# Reshaping a minibinder against a UPF0102 protein

A cysteine, its small sulfur-bearing side chain set among the alanines of a helix, marks the binding site on the UPF0102 protein IPH23_13155 from Pseudomonadota. This protein was the target for a 63-residue minibinder.

Target sequence: MGALPQWSGAPGKRSAVKLQQRGRGADAERAAETFLLRQGLRIVARNYRTARGEIDIIADDGGTLAFVEVRMRSGNAFGGAEESIDRRKRQRIVAAACHFLASGPSAEPPCRFDAMLLTPPAPRNPDEYAVEWLRDAFRADDV

Starting binder: MSLFSLVMAFAKSNDKEEKLKLVAQAMREVRRMHRNDKNAFDDAGFKEMMEVLRKQRKELEAQ

In silico complex, binder last:
């Protein structure tokens, strides 16, 4: 079913192309969410935003709250340096986590901060992200 | 104690008196961070976080 070739060649579909680009970002976050659900986690919140920062996914992992940052990976394979979250971003994530915890779902400690690295689908596998899930990617005390 | 540690202890506690002490400590830490490092807490983040903490204190005091 070749709907994709018509999309690339149809000039009257510019709004759909822009929507598809935003959909790709949303698709990556939904792929991360789907992966976590398959691992047995429950999604507590998505796109938790505060004046100070944001968290892409908050999930319950068997009584542990995971504050998850979702990152798109370039097509090149790299070691741990690209997997790290810089200090400023870590500070913003921790600030949003503080806001979430203070805002009052009942106690769900302990907490951890995770990263998920998603590699975009290859043309041969257009619907599958490659997912690398880094548990405890950083600690709040590192900021 | 860091702000994160204070908020975690607050969230974990089931004791009203302990929670009141922790929320007061968290408010002091937020004020200290805002005074000492605007990159850590700008004015908007400060206002927002203080509002959340004040709400929690008010709800505890009403129990």
């Amino acid at each position: 079913m070749g709907a994709l070739p018509q999309w690339s060649g149809a000039p009257g579909k510019r709004s759909a192309v822009k929507l598809q680009q935003r959909g790709r970002g949303a698709d990556a976050e939904r792929a991360a969410e789907t992966f976590l659900l398959r691992q047995g986690l429950r999604i507590v919140a998505r796109n938790y935003r505060t004046a100070r920062g944001e968290i892409d996914i908050i999930a319950d992992d068997g009584g542990t709250l995971a504050f998850v940052e979702v990152r798109m990976r370039s097509g090149n394979a790299f070691g741990g340096a690209e997997e790290s979250i810089d200090r400023r971003k870590r500070q913003r994530i921790v600030a949003a986590a503080c806001h979430f915890l203070a805002s009052g779902p009942s106690a769900e400690p302990p907490c951890r901060f995770d990263a998920m690295l998603l590699t975009p689908p290859a043309p041969r596998n257009p619907d599958e992200y490659a997912v690398e899930w880094l548990r405890d990617a950083f600690r709040a005390d590192d900021v | 104690m860091s702000l994160f540690s204070l908020v975690m202890a607050f969230a974990k506690s089931n004791d009203k008196e302990e929670k009141l002490k922790l929320v007061a400590q968290a408010m002091r830490e937020v004020r200290r961070m805002h005074r000492n490092d605007k990159n850590a807490f700008d004015d908007a983040g400060f206002k927002e976080m203080m509002e959340v903490l004040r709400k929690q204190r008010k709800e505890l005091e009403a129990q």

At each step, a script made a few swaps in the best design so far, called the baseline. All structures and changes in binding described here were computed, not measured.

In the starting model, the binder's first helix lay against target Cys98 and Leu101. Its third helix met target His99 and Ala102, and a binder loop reached target Arg52.

## Step 1: Ala11Leu and Gln56Arg

Following Ala11Leu and Gln56Arg, predicted binding was greatly enhanced. In the binder's first helix, Ala11 had offered only a backbone hydrogen bond to target Ala107. Leucine bonded to the backbone of target Glu108 instead and nestled against Leu101, Pro105 and Glu108.

In the third helix, Gln56 had hydrogen-bonded to the target backbone at Ala102. Arginine, longer and richer in hydrogen-bond donors, also reached the backbone of Leu101 and Pro105. Either swap could explain the gain, and both entered the baseline.

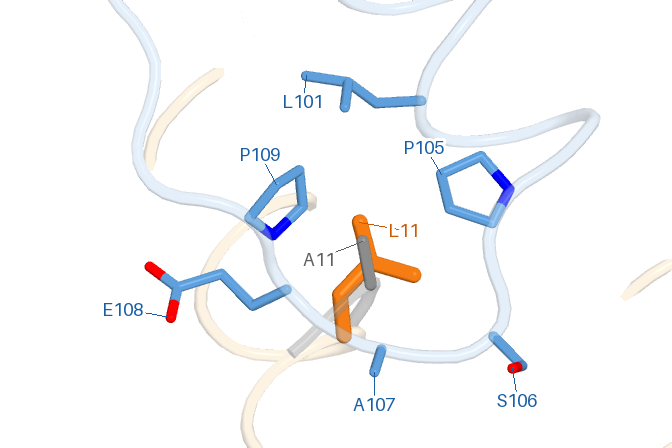
Ala11Leu, with the old side chain in gray, the new one in orange, and target residues including Leu101, Pro105 and Glu108 in blue. Throughout, dashed lines are the polar contacts of just the one model drawn; the discussion ignores those that don't recur across predictions.

## Step 2: Leu11Ala and Arg56Lys

With Leu11Ala and Arg56Lys, the binder was predicted to grip the target far worse. Alanine touched only target Glu108, while lysine traded arginine's bonds for one to the backbone of target Gly104. Keeping the positive charge apparently did not preserve the hydrogen-bond network. Neither swap was kept.

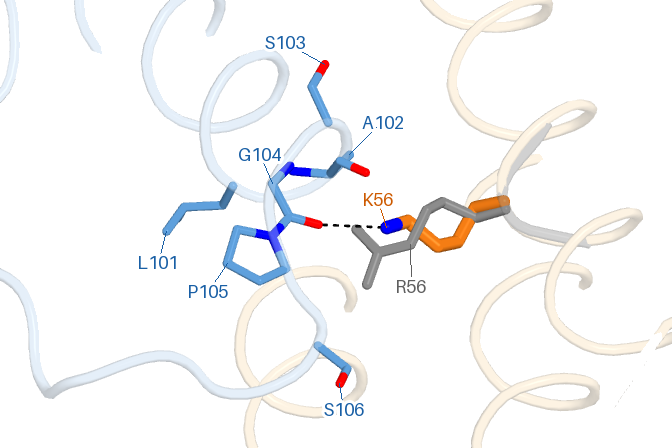
Arg56Lys beside target Leu101, Ala102, Gly104 and Pro105.

## Step 3: Phe4Ile, Asn39His and Glu48Leu

Introducing Phe4Ile, Asn39His and Glu48Leu sharply lowered predicted binding. The variant could not be placed reliably on the target, so only the old contacts offered clues. Binder Phe4 had covered a nonpolar target patch of Val94, Cys98, Leu101, Phe113 and Ala140, and binder Glu48 had hydrogen-bonded to the backbone of target Ala51. Losing the ring and that bond plausibly mattered more than changing loop residue Asn39, which only grazed target Arg52. The baseline stood.

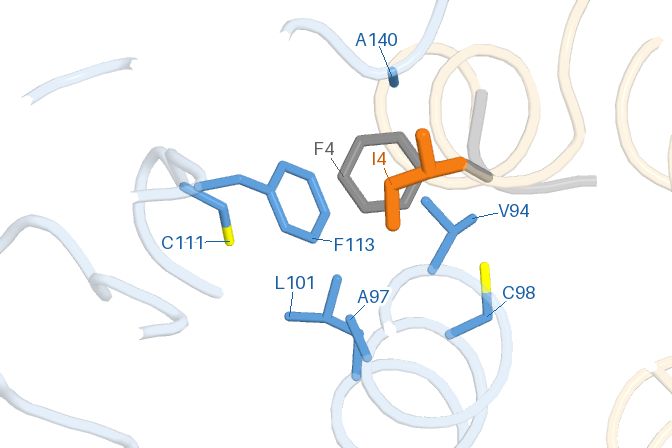
Phe4Ile among target Val94, Cys98, Leu101 and Phe113.

## Step 4: Leu3Val and Phe4Gln

The thing to know about Leu3Val with Phe4Gln is that it greatly weakened the modelled interaction. No dependable bound structure emerged. Valine shortened a first-helix side chain that had rested on target Cys98, and glutamine put a polar amide where Phe4 had met an oily surface, probably a poor match. Both were discarded.

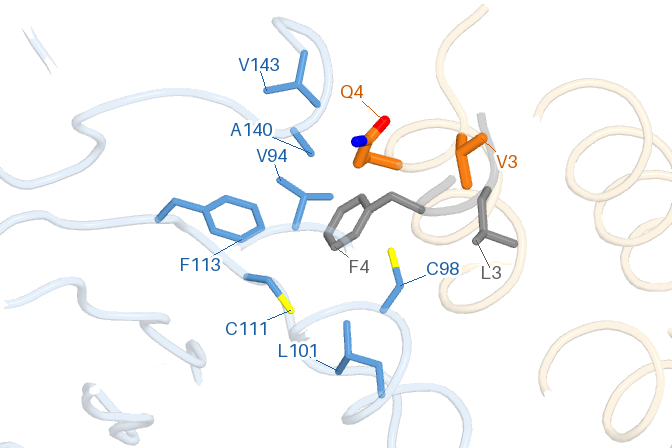
Phe4Gln and Leu3Val near target Cys98, Leu101 and Phe113.

## Step 5: Met8Lys and Val52Ala

The affinity of the Met8Lys and Val52Ala variant was estimated to be higher than the baseline's. Binder Met8 had lain against target Leu101, Glu108 and Cys111. Lysine gave up Leu101 and Cys111 but formed a salt bridge with Glu108 and a hydrogen bond to the backbone of Pro109, suggesting that a positive tip suited this target loop.

In the third helix, Ala52 kept valine's contact with target Ala102 while drawing back from His99 and Ser103. The swaps went forward together.

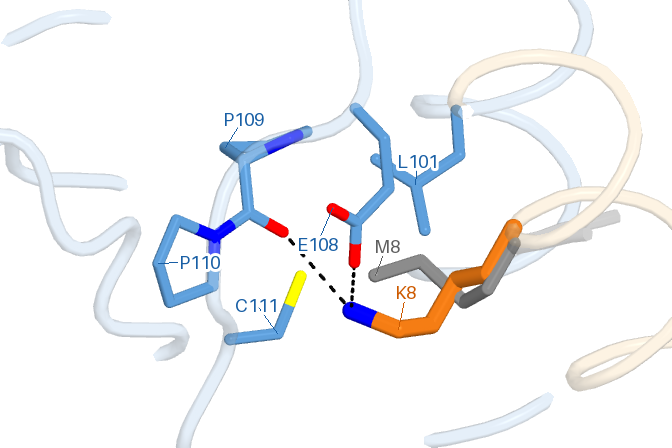
Met8Lys beside target Leu101, Glu108, Pro109 and Cys111.

## Step 6: Phe4Val and Phe41Tyr

Phe4Val and Phe41Tyr probably left the binder holding on far less tightly, according to the prediction. Valine still touched target Val94 and Cys98 but fell short of Ala97, Leu101, Phe113 and Ala140. In the binder loop, Tyr41 leaned on target Arg52 as phenylalanine had, so the missing ring at position 4 was the likelier cause. The baseline was unchanged.

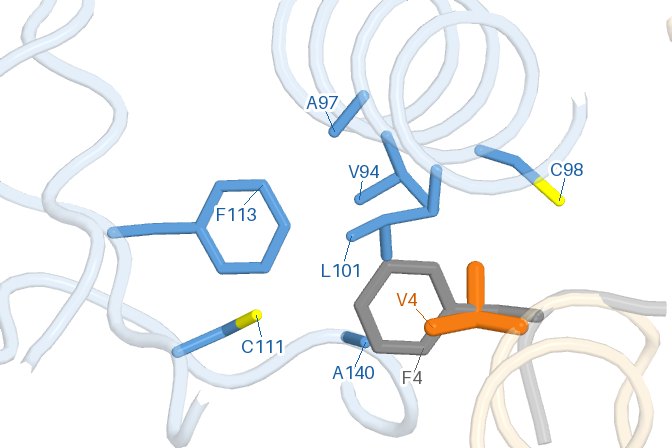
Phe4Val facing target Val94, Cys98, Leu101 and Phe113.

## Step 7: Val7Ile, Asp37Thr and Ala40Phe

Following Val7Ile, Asp37Thr and Ala40Phe, computed binding was enhanced. In the binder loop, Phe40 retained alanine's backbone hydrogen bond to target Arg52 and added packing against Gln91 and Ala95. Ile7 met the same target residues as valine (Cys98, Leu101 and Ala102), and loop position 37 made no lasting contact before or after. The surface newly covered by the ring was the most visible explanation, though it was not tested alone. All three swaps joined the baseline.

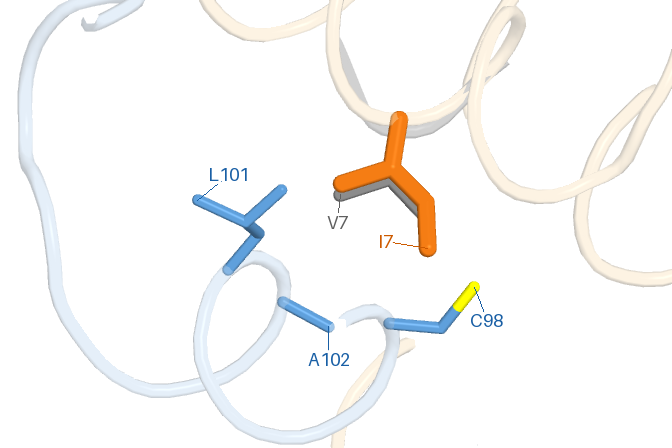
Val7Ile against target Cys98, Leu101 and Ala102.

## Step 8: Phe41Tyr, Met49Ile and Arg56Gln

With Phe41Tyr, Met49Ile and Arg56Gln, the binder's predicted grip was worse. Gln56 bonded to the target backbone only at Ala102, while Ile49 preserved methionine's contacts with target Cys98 and His99. Tyr41 slipped off target Arg52, and neighboring Phe40 lost its hold on target Arg52, Gln91 and Ala95. The cost may therefore have come from both the loop and the third helix. None of the swaps was retained.

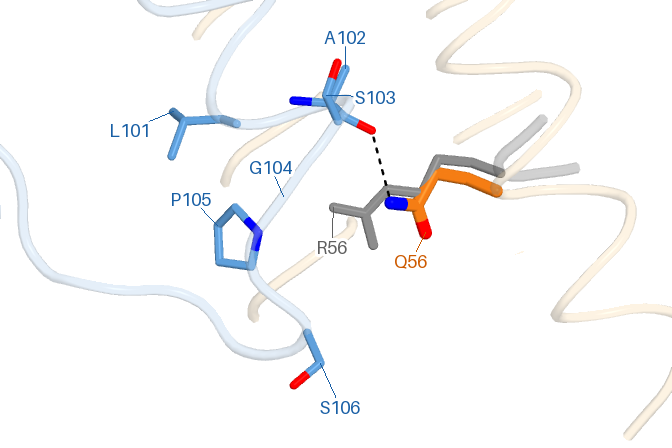
Arg56Gln near target Leu101, Ala102 and Pro105.

## Step 9: Lys8Trp, Leu11Lys and Ala52Tyr

Introducing Lys8Trp, Leu11Lys and Ala52Tyr lowered expected binding steeply. With no trustworthy model of the complex, the reasons were conjectural. Tryptophan could not replace the salt bridge to target Glu108, lysine brought charge to a position that had touched target Leu101, and tyrosine may have been too bulky beside target Ala102. The baseline stayed.

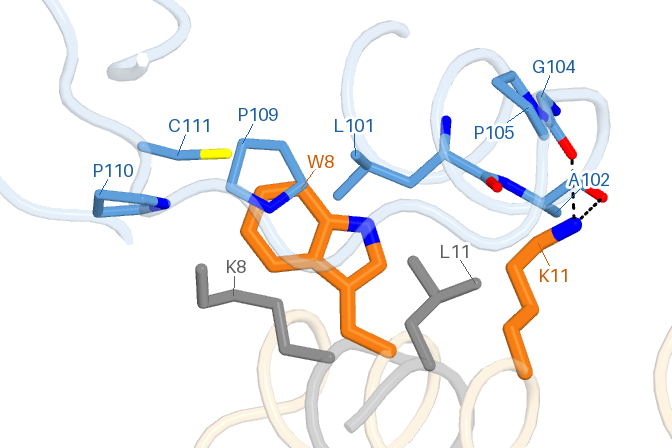
Leu11Lys and Lys8Trp with target Leu101, Pro105 and Pro109.

## Step 10: Lys12Asn and Glu48Ile

The main point about Lys12Asn with Glu48Ile is that it weakened the predicted interaction. In the first helix, Asn12 touched target Glu108 as lysine had, though without a complementary charge. In the third, Ile48 stayed against target Thr50 and His99, but its hydrocarbon side chain could not make glutamate's hydrogen bond to the backbone of Ala51. Either polar loss could have contributed, and the pair was dropped.

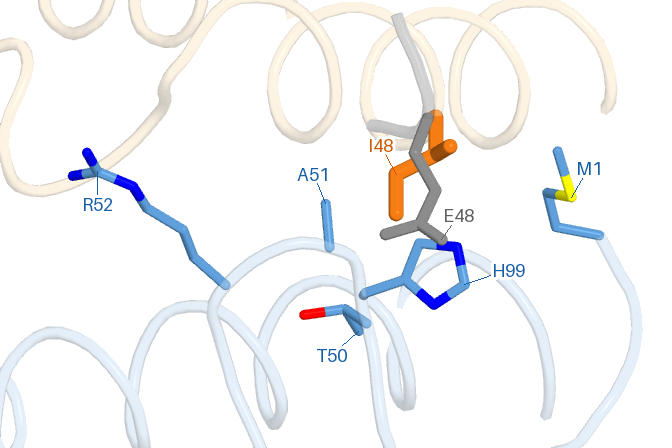
Glu48Ile beside target Thr50, Ala51 and His99.

## Step 11: Phe40Gln and Ala52Asn

The estimated affinity of the Phe40Gln and Ala52Asn variant was far below the baseline's. Gln40 kept none of phenylalanine's steady contacts. Asn52 settled against target Ala102 and Ser103, but binder Phe41 left target Arg52 and binder Glu48 lost its bond to target Ala51. The disturbance seemed to spread beyond the swapped positions, and the variant was set aside.

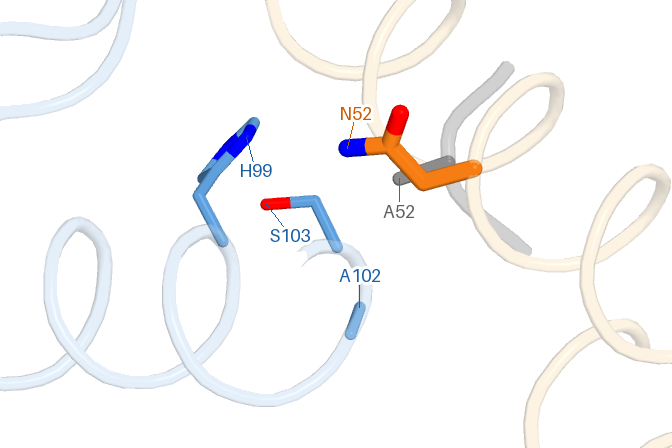
Ala52Asn next to target His99, Ala102 and Ser103.

## Step 12: Phe40Thr, Glu48Asn and Met49Ser

Phe40Thr, Glu48Asn and Met49Ser were expected to leave the binder much less tightly bound. Thr40 had no stable hold on the target, Asn48 merely brushed target His99, and Ser49 gave up methionine's packing against target Cys98 and His99. Each new side chain was smaller and probably lacked the reach of the old one. The baseline held.

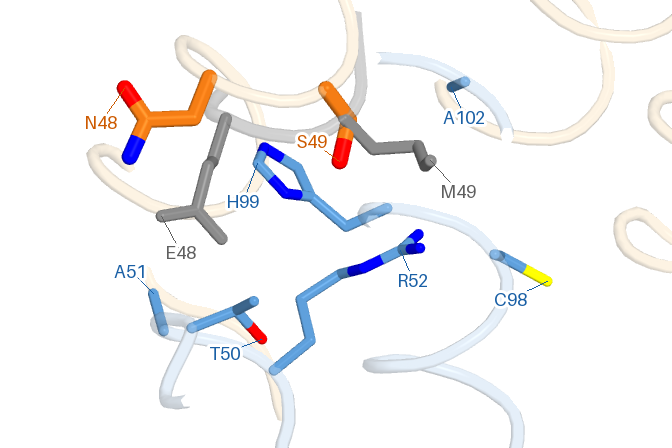
Glu48Asn and Met49Ser near target Thr50, Ala51, Cys98 and His99.

## Step 13: Leu11Ile and Lys12His

Following Leu11Ile and Lys12His, modelled binding was reduced. Ile11 kept leucine's contacts with target Leu101 and Glu108 and added Ala107, while His12 gained a hydrogen bond to target Glu108. The contacts did not explain the decline, and neither swap went forward.

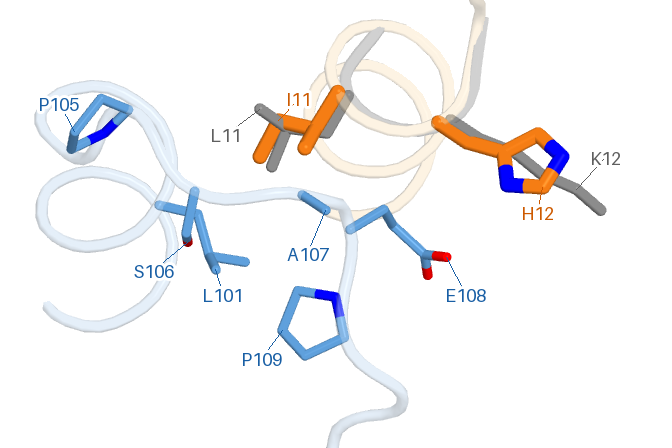
Leu11Ile and Lys12His alongside target Leu101, Ala107 and Glu108.

## Step 14: Ile7Met, Leu11Ala and Asn39Glu

With Ile7Met, Leu11Ala and Asn39Glu, the binder was computed to grip less well. Met7 touched the same target residues as isoleucine, and Glu39 added a salt bridge to target Arg87. However, Ala11 no longer reached target Glu108, and binder Lys8 lost its bonds to target Glu108 and Pro109. Leucine may have helped hold that target loop within the lysine's reach. The baseline remained.

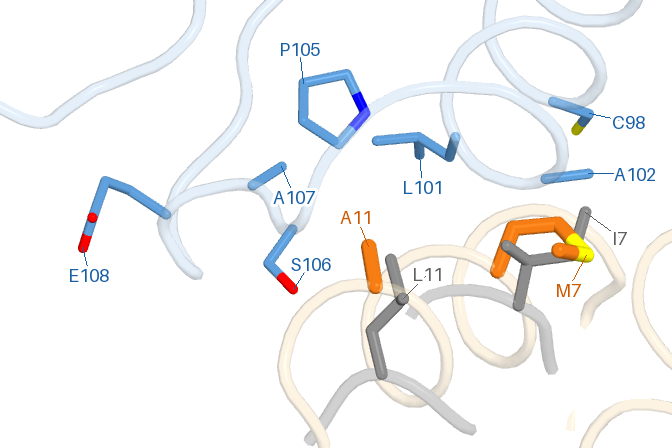
Leu11Ala and Ile7Met with target Cys98, Leu101, Ala102 and Glu108.

## Step 15: Leu11Tyr and Glu48Leu

Introducing Leu11Tyr and Glu48Leu lowered predicted binding by a wide margin. The binder's placement became uncertain. Tyrosine may have crowded the space between target Leu101 and Glu108, and a leucine side chain at binder position 48 could not hydrogen-bond to target Ala51. Both were rejected.

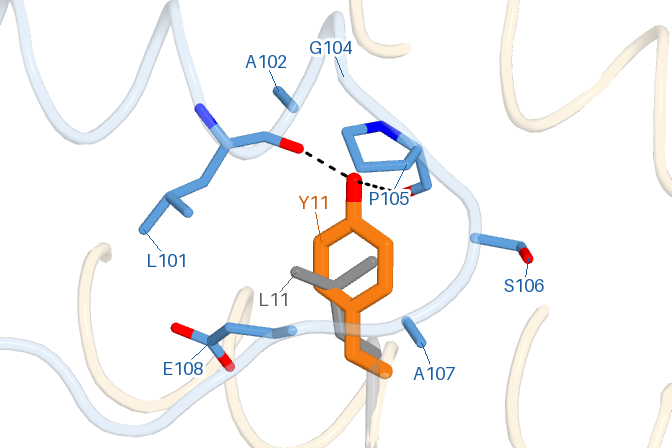
Leu11Tyr near target Leu101, Pro105 and Glu108.

## Step 16: Lys8Asn, Phe40Trp and Leu53Met

The thing to know about Lys8Asn, Phe40Trp and Leu53Met is that together they weakened the computed interaction. Asn8 still touched target Glu108 but lacked the salt bridge and the bond to Pro109. Trp40 kept phenylalanine's contacts and extended to target Val94 and Val143, while third-helix position 53 only skimmed target Ala102 either way. The larger ring's extra packing apparently did not offset losing lysine, and the baseline was kept.

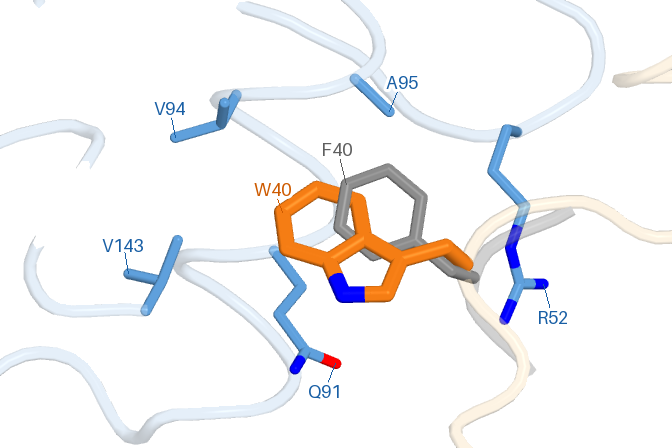
Phe40Trp among target Arg52, Gln91, Val94, Ala95 and Val143.

## Step 17: Ile7Arg and Ala52Val

The affinity of the Ile7Arg and Ala52Val variant was estimated to be far lower than the baseline's. It had no convincing bound arrangement. Earlier designs had accommodated Val52, so suspicion fell on arginine, which brought a long, charged side chain to a spot facing target Cys98, Leu101 and Ala102. Neither swap was adopted.

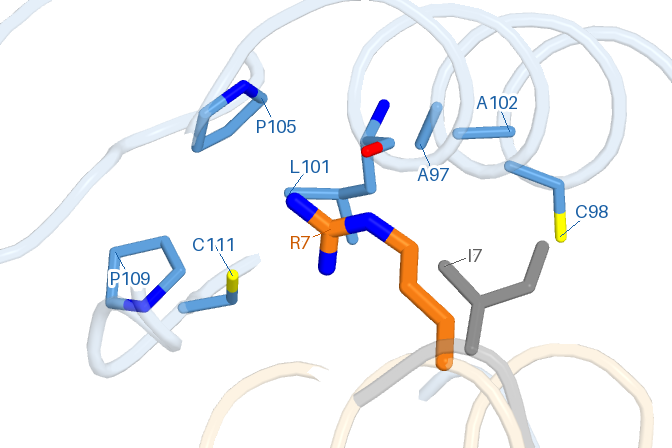
Ile7Arg, with the variant overlaid on the earlier design's pose, near target Cys98, Leu101 and Ala102.

## The resulting design

The best design overall came from step 7 and was predicted to bind far better than the start, with a confidently modelled interface. It carried Val7Ile, Met8Lys, Ala11Leu, Asp37Thr, Ala40Phe, Val52Ala and Gln56Arg.

Final binder: MSLFSLIKAFLKSNDKEEKLKLVAQAMREVRRMHRNTKNFFDDAGFKEMMEALRKRRKELEAQ

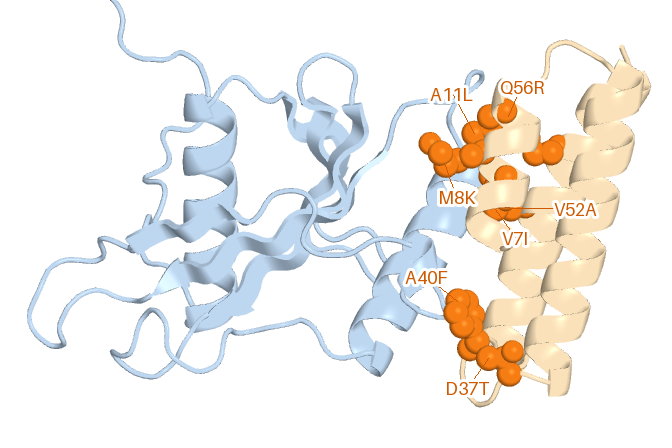
The whole final complex, with the target in pale blue, the binder in pale orange and side chains that differ from the start as orange spheres.

## What this target wants from a binder

Because swaps always came in groups, the preferences at individual positions are inferences. On the binder's first helix, the predictions favored a nonpolar face over target Cys98 and Leu101: phenylalanine at position 4, an aliphatic residue such as isoleucine at 7, and leucine at 11. Beside that face, they favored lysine at 8, paired with target Glu108.

In the binder loop, they favored an aromatic ring at 40 against target Gln91 and Ala95, with the backbone bonded to target Arg52. On the third helix, they favored glutamate at 48 and arginine at 56, both hydrogen-bonding to the target backbone, and a nonpolar side chain at 49 against target Cys98 and His99.

The changes to avoid, by these predictions, were shrinking binder Phe4 or Leu11, putting charge or polar groups at positions 4, 7 or 11, replacing the ring at 40 with a smaller polar residue, and giving up the polar bonds of binder Lys8, Glu48 and Arg56.